# Pairing a minibinder with a hydrogenase chaperone

Methionine and leucine side chains offer a binder plenty of greasy surface, but no strong hydrogen bonds to fix its orientation. That is the problem posed by this site on a bacterial HypC/HybG/HupF family hydrogenase formation chaperone, where such residues mingle with acidic ones along a helical stretch beside the N-terminal loop.

The target sequence: MCLSVPSKVVEIHAGDAATVETMGVQRQVSLALMPEAVELGDYVLIHVGFAMNKIDEADALESLALYQEMIALMDAPHESN

The starting minibinder, 71 residues long: SEEELRKVFEKIFKKQDPSLVPYAGDFQDIVKEARESGKAEALAKAAEGKVPESDRDQFIMKAEQLLALAQ

In silico complex, binder last:
């Protein structure tokens, strides 16, 4: 199973729920399957509405930067070529 | 540009899927074609003959994931 896009924990709720932000979009996910405790500002990988793993912040930011660059290059306006 | 996009794919593969690094150029071509056609079946056909069968499933799965991000 490929868990490729890091999401930042921006709010933690009662009942093993959290709000995460992925490239500007917020969503609620369950923390019920996490193998370790989660704190505000942690980066996690999401699968089908569940946070699955915590990843290192530097690694998460590098991956997000690469994805954002990819998206920008694929959505670039028409070029005269 | 296409050159810049290829370099980004190489960086992603180096980090997440090292076995796919040799196919970064083919990956770019196949993703471009699949996006233009709008059909996932184009990924499997385009990978045929360019990616060894042993790596083909991983290649297609990664392409689907990255195309989903770009939509």
């Amino acid at each position: 199973m490929c868990l490729s896009v890091p999401s930042k924990v921006v709010e933690i709720h009662a009942g093993d729920a959290a709000t995460v932000e992925t490239m500007g979009v917020q969503r609620q996910v369950s923390l019920a399957l996490m193998p370790e405790a989660v704190e505000l500002g942690d980066y996690v990988l999401i699968h089908v509405g569940f946070a699955m793993n915590k990843i290192d912040e530097a690694d998460a930011l590098e991956s997000l930067a690469l994805y954002q660059e990819m998206i920008a290059l694929m959505d670039a306006p028409h070029e005269s070529n | 540009s296409e050159e810049e996009l290829r370099k980004v794919f190489e960086k992603i593969f180096k980090k997440q899927d090292p076995s796919l690094v040799p196919y970064a150029g083919d990956f770019q071509d196949i993703v471009k074609e699949a996006r233009e056609s709008g059909k996932a079946e184009a990924l499997a056909k385009a990978a045929e003959g360019k990616v060894p069968e042993s790596d083909r499933d991983q290649f297609i799965m990664k392409a689907e994931q990255l195309l989903a991000l770009a939509q």

Every structure and every verdict on binding here is computed, not measured. In each round, a script makes a few swaps in the template, meaning the best design so far.

## The faces of binder helices 1 and 4

Round 1 tries F9Y+K11F+L66H. Binder Phe9 rests on target Met70, Lys11 on target Leu66, and the binder's own Leu66 on target Tyr67 and Met70. The prediction classes this mutant as strongly affinity-reducing, with no reliable bound arrangement. Polar groups may be costly to bury beside Met70.

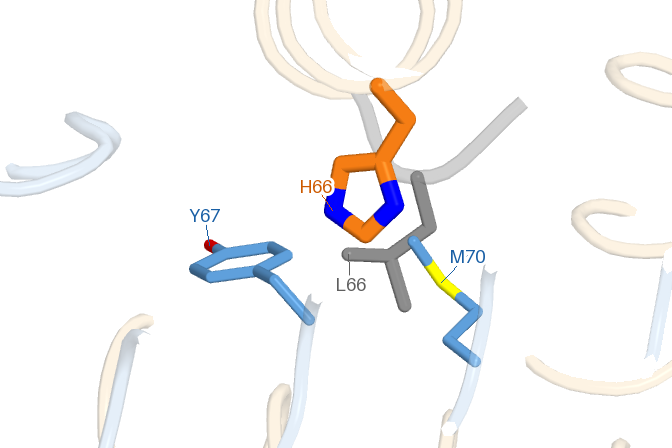
L66H beside target Tyr67 and Met70, with the old side chain gray, the new one orange and target residues blue. Dashes in these pictures mark polar contacts in a single prediction; a bond that most other predictions lack is treated as absent in the text.

Round 2 is L5V+L66Y+L69Q. Between them, these binder leucines cover target Val5, Tyr67, Met70, Leu73 and Met74. According to the prediction, the swaps make the binder far worse at holding the target. No convincing complex forms, perhaps because the nonpolar face changes in both shape and polarity.

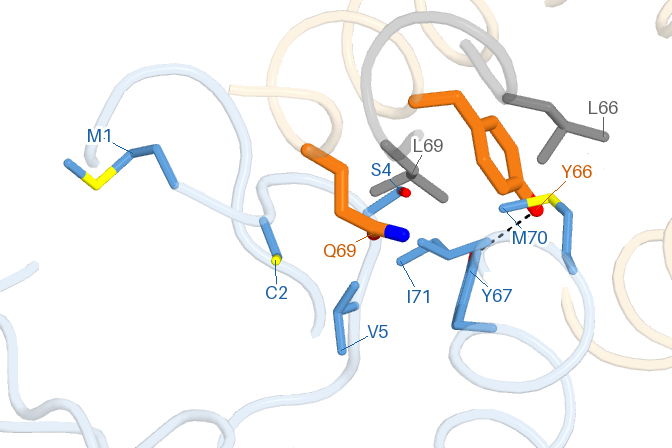
L69Q and L66Y among target residues including Val5, Tyr67 and Met70.

Round 3 brings K11S+I12L+E64A. Binder Lys11 and Ile12 share target Leu66, Ile12 also meets Tyr67, and Glu64 has no lasting contact. The computed affinity trails the template's by a wide margin. The binder's placement is uncertain, though shortening the lysine and moving the isoleucine's branch could both loosen helix 1's fit.

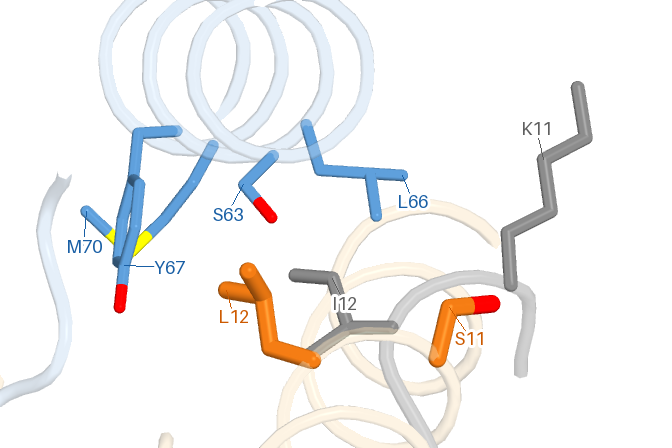
I12L and K11S with target Ser63, Leu66, Tyr67 and Met70.

Round 4 tests S1A+L5I. Binder Ser1 only grazes target Leu73, while Leu5 nestles among Met70, Leu73 and Met74. Predicted binding is severely impaired, leaving no trustworthy pose. Leu5's larger role makes its swap the likelier cause, which suggests that shape matters even between isomers.

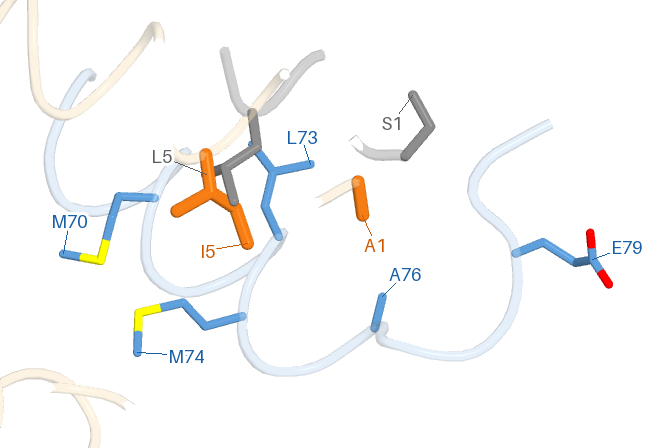
L5I and S1A near target Met70, Leu73 and Met74.

## The scaffold and the patch around target Met74

Round 5 makes F13L+A40P+A42L, at binder positions that have no consistent contact with the target. In silico, affinity is about on par with the template, which stays in place. The new side chains also stay off the target. Binder Gln16 and Lys62 gain hydrogen bonds to target Ser4, without evident benefit.

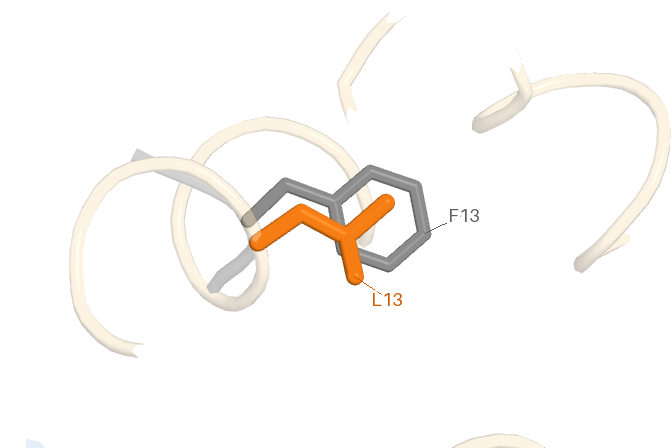
F13L, with no target residue near enough to draw.

Round 6 combines E4V+L67R+L69D. Binder Glu4 leans on target Leu73, Leu67 brushes Met74, and Leu69 covers Val5, Tyr67 and Met70. The mutant is predicted to be sharply affinity-reducing, and its docking is unresolved. Aspartate is a plausible culprit, since stripping water from a charge in nonpolar surroundings is expensive.

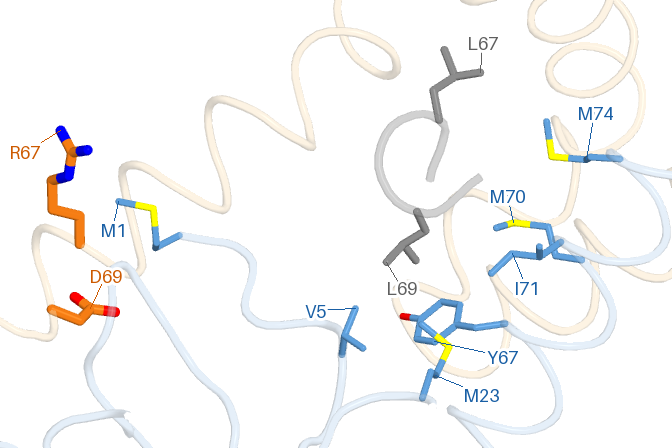
L69D and L67R laid onto the earlier design's pose, near target Val5, Tyr67, Met70 and Met74.

Round 7 is F9W+Q16A+R35M. Binder Phe9 touches target Met70, and Gln16 hydrogen-bonds to Tyr67. Binder Arg35 lies against target Met74, bonds to its backbone and forms a salt bridge with Asp75. The modelled binder becomes much worse at holding the target and finds no dependable pose. Lost polar links or tryptophan's bulk could be responsible.

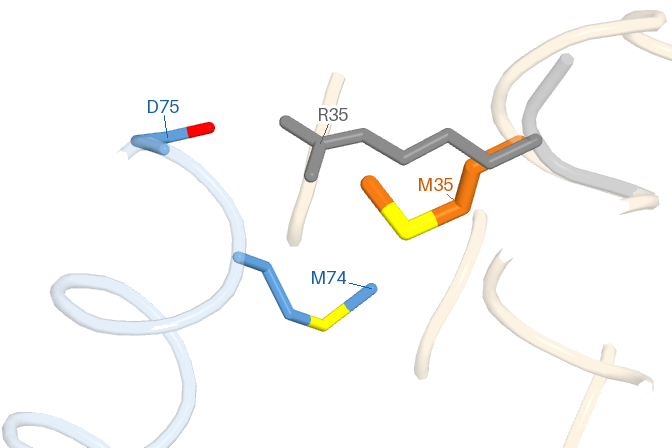
R35M laid onto the earlier design's pose, beside target Met74 and Asp75.

Round 8 tries L5M+L66W+A70E. Binder Leu5 and Leu66 both meet target Met70, and Ala70 sits against Met74. Predicted affinity falls far short of the template's. With no credible complex to inspect, crowding by tryptophan and a charge beside Met74 remain only possible explanations.

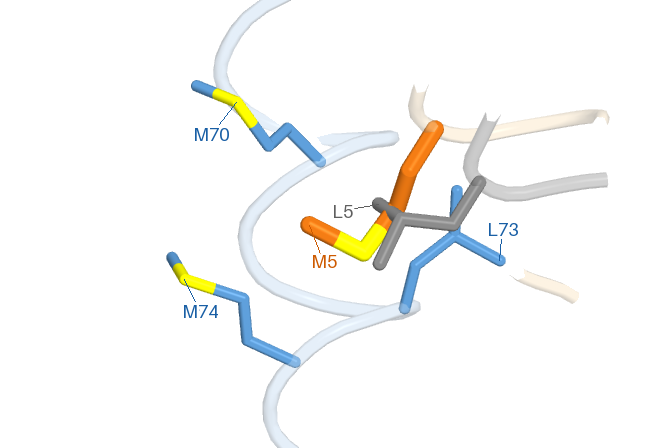
L5M with target Met70, Leu73 and Met74.

Round 9 pairs L5M+Q65M. Binder Leu5 contacts target Met70, Leu73 and Met74, and Gln65 contacts Cys2. Binding is expected to be heavily impaired, and no clear pose emerges. Both new side chains are nonpolar, so greasiness alone seems insufficient.

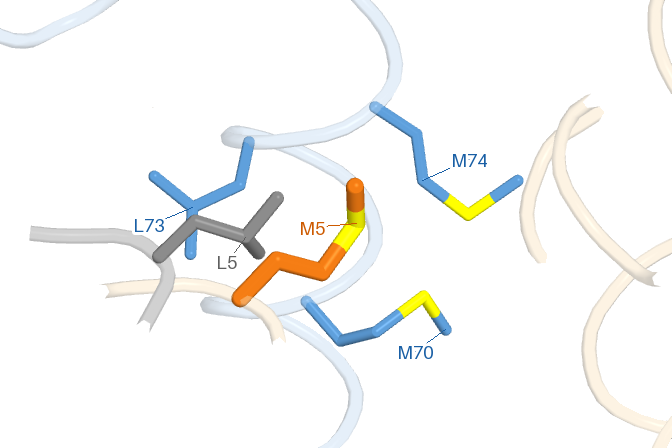
L5M facing target Met70, Leu73 and Met74.

## Around the target's N-terminus and Tyr67

Round 10 introduces E2G+D17N+I60V, at binder positions without a steady target partner. In silico, affinity improves over the template, and this variant takes its place. Binder Met61 now reaches target Met1, although the swapped residues still make no firm contact. The effect may be indirect, and the contacts do not show which swap matters.

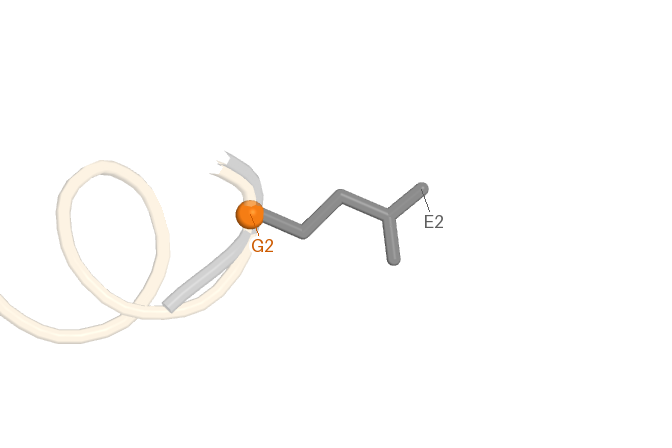
E2G, with no target residue close enough to show.

Round 11 tests K14R+Q16E+K62M. Of these binder residues, only Gln16 engages the target, through its hydrogen bond to Tyr67. The prediction classes the mutant as affinity-enhancing, and it becomes the template. Glu16 keeps that bond, settles against target Leu3 and Ser4, and hydrogen-bonds to Ser4's side chain and backbone. Binder Gln65 gains a bond to target Leu3's backbone, while salt bridges to target Glu62 and Asp75 drop away. A carboxylate suits serine's hydroxyl and backbone NH, so Glu16 plausibly contributes, though it is not tested alone.

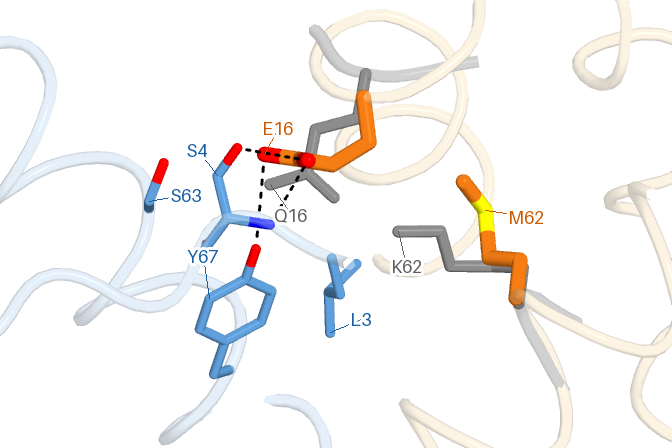
Q16E and K62M with target Leu3, Ser4, Ser63 and Tyr67.

Round 12 makes F9I+F13L+E16H. Binder Phe9 meets target Met70, Phe13 has no regular partner, and Glu16 holds target Leu3, Ser4 and Tyr67. The binder is predicted to be worse at holding the target. Ile9 still touches Met70, and His16 keeps Leu3 and Tyr67 but loses Ser4. That loss may contribute, and the return of the Glu62 and Asp75 salt bridges does not rescue the variant.

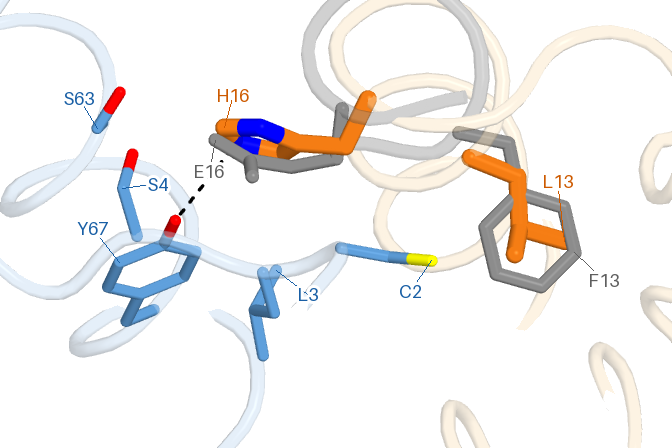
E16H and F13L near target Leu3, Ser4 and Tyr67.

Round 13 is I12L+M61A. Binder Ile12 now spans target Leu66, Tyr67 and Met70, while Met61 touches Met1. The computed affinity lags far behind the template's. Leu12 loses Met70, and Ala61 meets target Cys2 instead of Met1. Poorer packing at either spot could explain the drop.

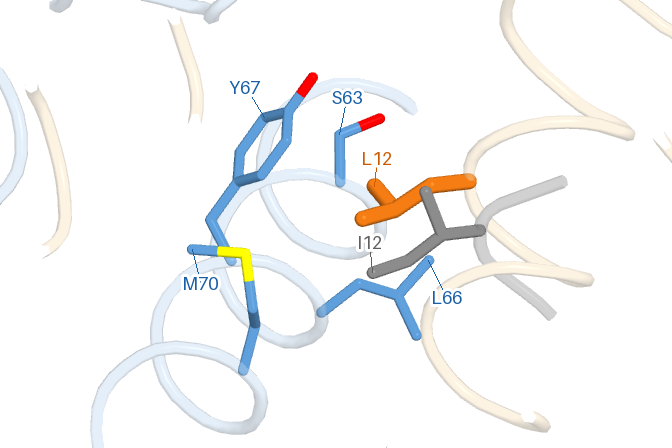
I12L beside target Ser63, Leu66, Tyr67 and Met70.

Round 14 brings L5M+I12H+N17D. Binder Leu5 and Ile12 line the target helix from Leu66 to Met74, and Asn17 skims target Met1. Modelled binding is greatly impaired. Binder Met5 retains only target Leu73, His12 loses target Leu66, and Asp17 has no stable contact. Thinner coverage of the helix is a likely reason.

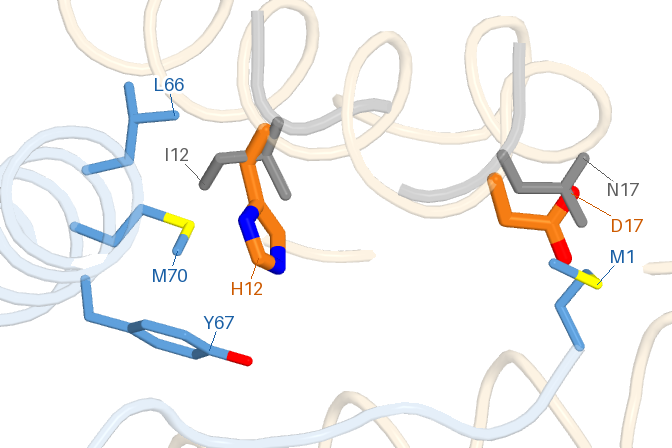
I12H and N17D with target Met1, Leu66, Tyr67 and Met70.

## Binder helix 2 and its neighbours

Round 15 tries R35L+L66Q+L69M. Binder Arg35 now only brushes target Met74. Binder Leu66 contacts target Leu3, Tyr67 and Met70, and Leu69 contacts Leu3, Val5, Met23 and Tyr67. In silico, affinity declines steeply, with no reliable placement. Disturbing the well-packed leucines probably matters more than losing the arginine.

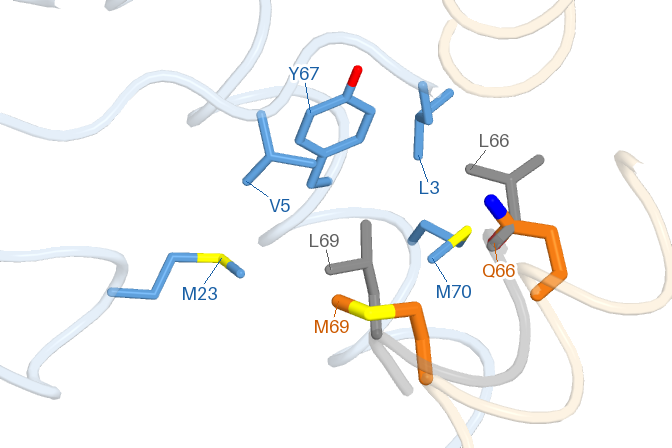
L69M and L66Q laid onto the earlier design's pose, among target Leu3, Val5, Met23, Tyr67 and Met70.

Round 16 tests R35H+L69V+A70P. Binder Arg35 and Ala70 border target Met74, and Leu69 occupies the same nonpolar cluster as before. The computed verdict is strongly affinity-reducing. His35 touches target Met74 and bonds to Asp75, but Val69 keeps only Met23, and Pro70 shifts to target Val25. Valine seems too short, and proline may distort the helix end.

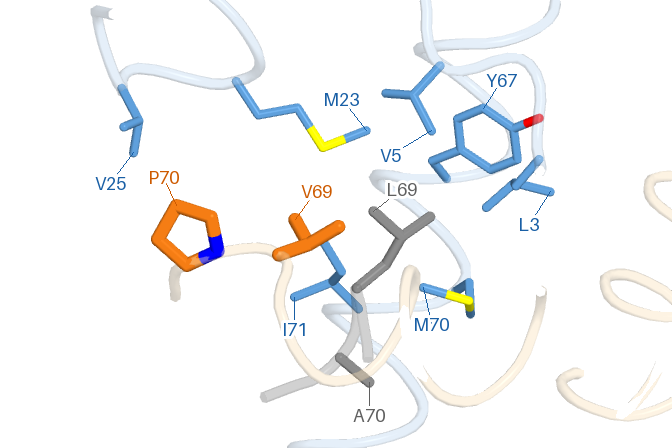
L69V and A70P near target residues including Met23, Val25 and Tyr67.

Round 17 pairs F13L+F27M, replacing binder phenylalanines that make no sustained target contact. According to the prediction, the binder becomes better at holding the target, and both swaps join the template. Neither new residue engages the target, but binder Arg35 regains its packing with target Met74 and its salt bridge to Asp75. Repacking within the binder may be the reason. F13L also appears in a neutral round and a losing one, so it cannot be credited alone.

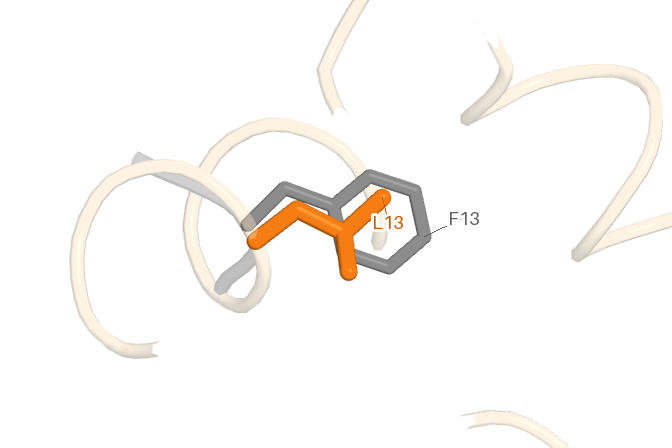
F13L, with no target residue within drawing range.

Round 18 makes V8F+K32D+L66F. Binder Val8 sits against target Leu66, Glu69 and Met70, Lys32 grazes Met74, and binder Leu66 touches target Leu3 and Met70. Predicted affinity trails the template's badly, and the pose is undetermined. The aromatic rings may be too bulky for these spots.

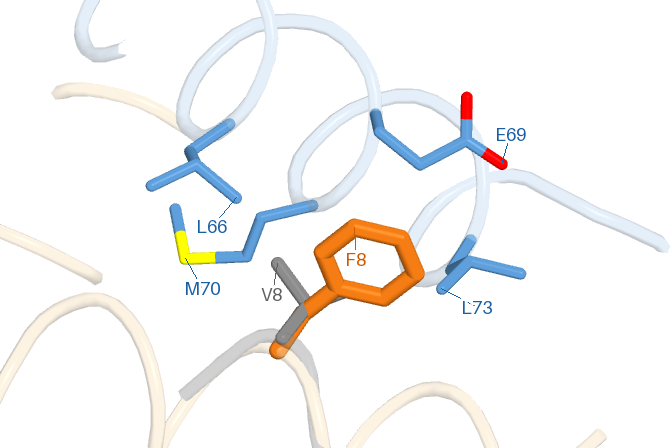
V8F with target Leu66, Glu69, Met70 and Leu73.

## The interface as a whole

The best design comes from round 17. It carries E2G+F13L+K14R+Q16E+D17N+F27M+I60V+K62M and is predicted to bind far better than the start.

Its sequence: SGEELRKVFEKILRKENPSLVPYAGDMQDIVKEARESGKAEALAKAAEGKVPESDRDQFVMMAEQLLALAQ

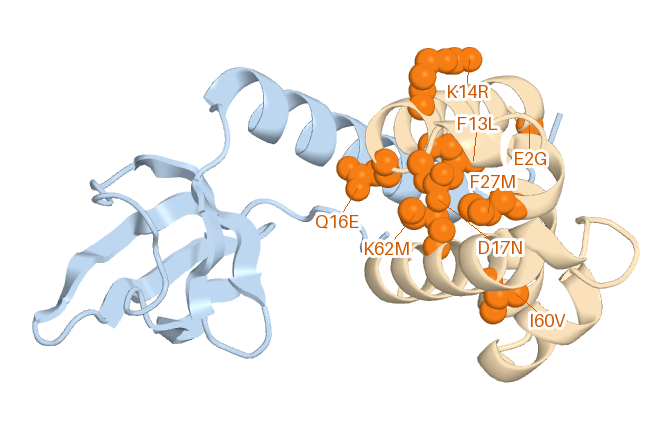
The final complex, with the target pale blue, the binder pale orange and side chains that differ from the start as orange spheres.

The predictions favor a closely fitted nonpolar face. Binder Leu5, Val8, Phe9, Ile12 and Leu66 surround target Met70, Leu69 links target Tyr67 with Leu3 and Val5, and small Ala70 meets Met74. At the target's N-terminus, binder Met61 and Met62 cover Met1 and Leu3 respectively.

Around that face, the favored design supplies polar partners: glutamate at binder position 16 for target Ser4, Gln65 for target Leu3's backbone, Lys15 for target Asp59 and Glu62, and Arg35 for target Asp75. Swaps away from the contact surface can also help.

The predictions argue against aromatic or polar replacements for binder Leu66, shorter or polar ones for Leu69, and even similar nonpolar substitutes for Leu5, Ile12 or Leu69. These swaps always come with others, so individual blame is uncertain, but every variant that alters one of these four residues is predicted to bind far worse.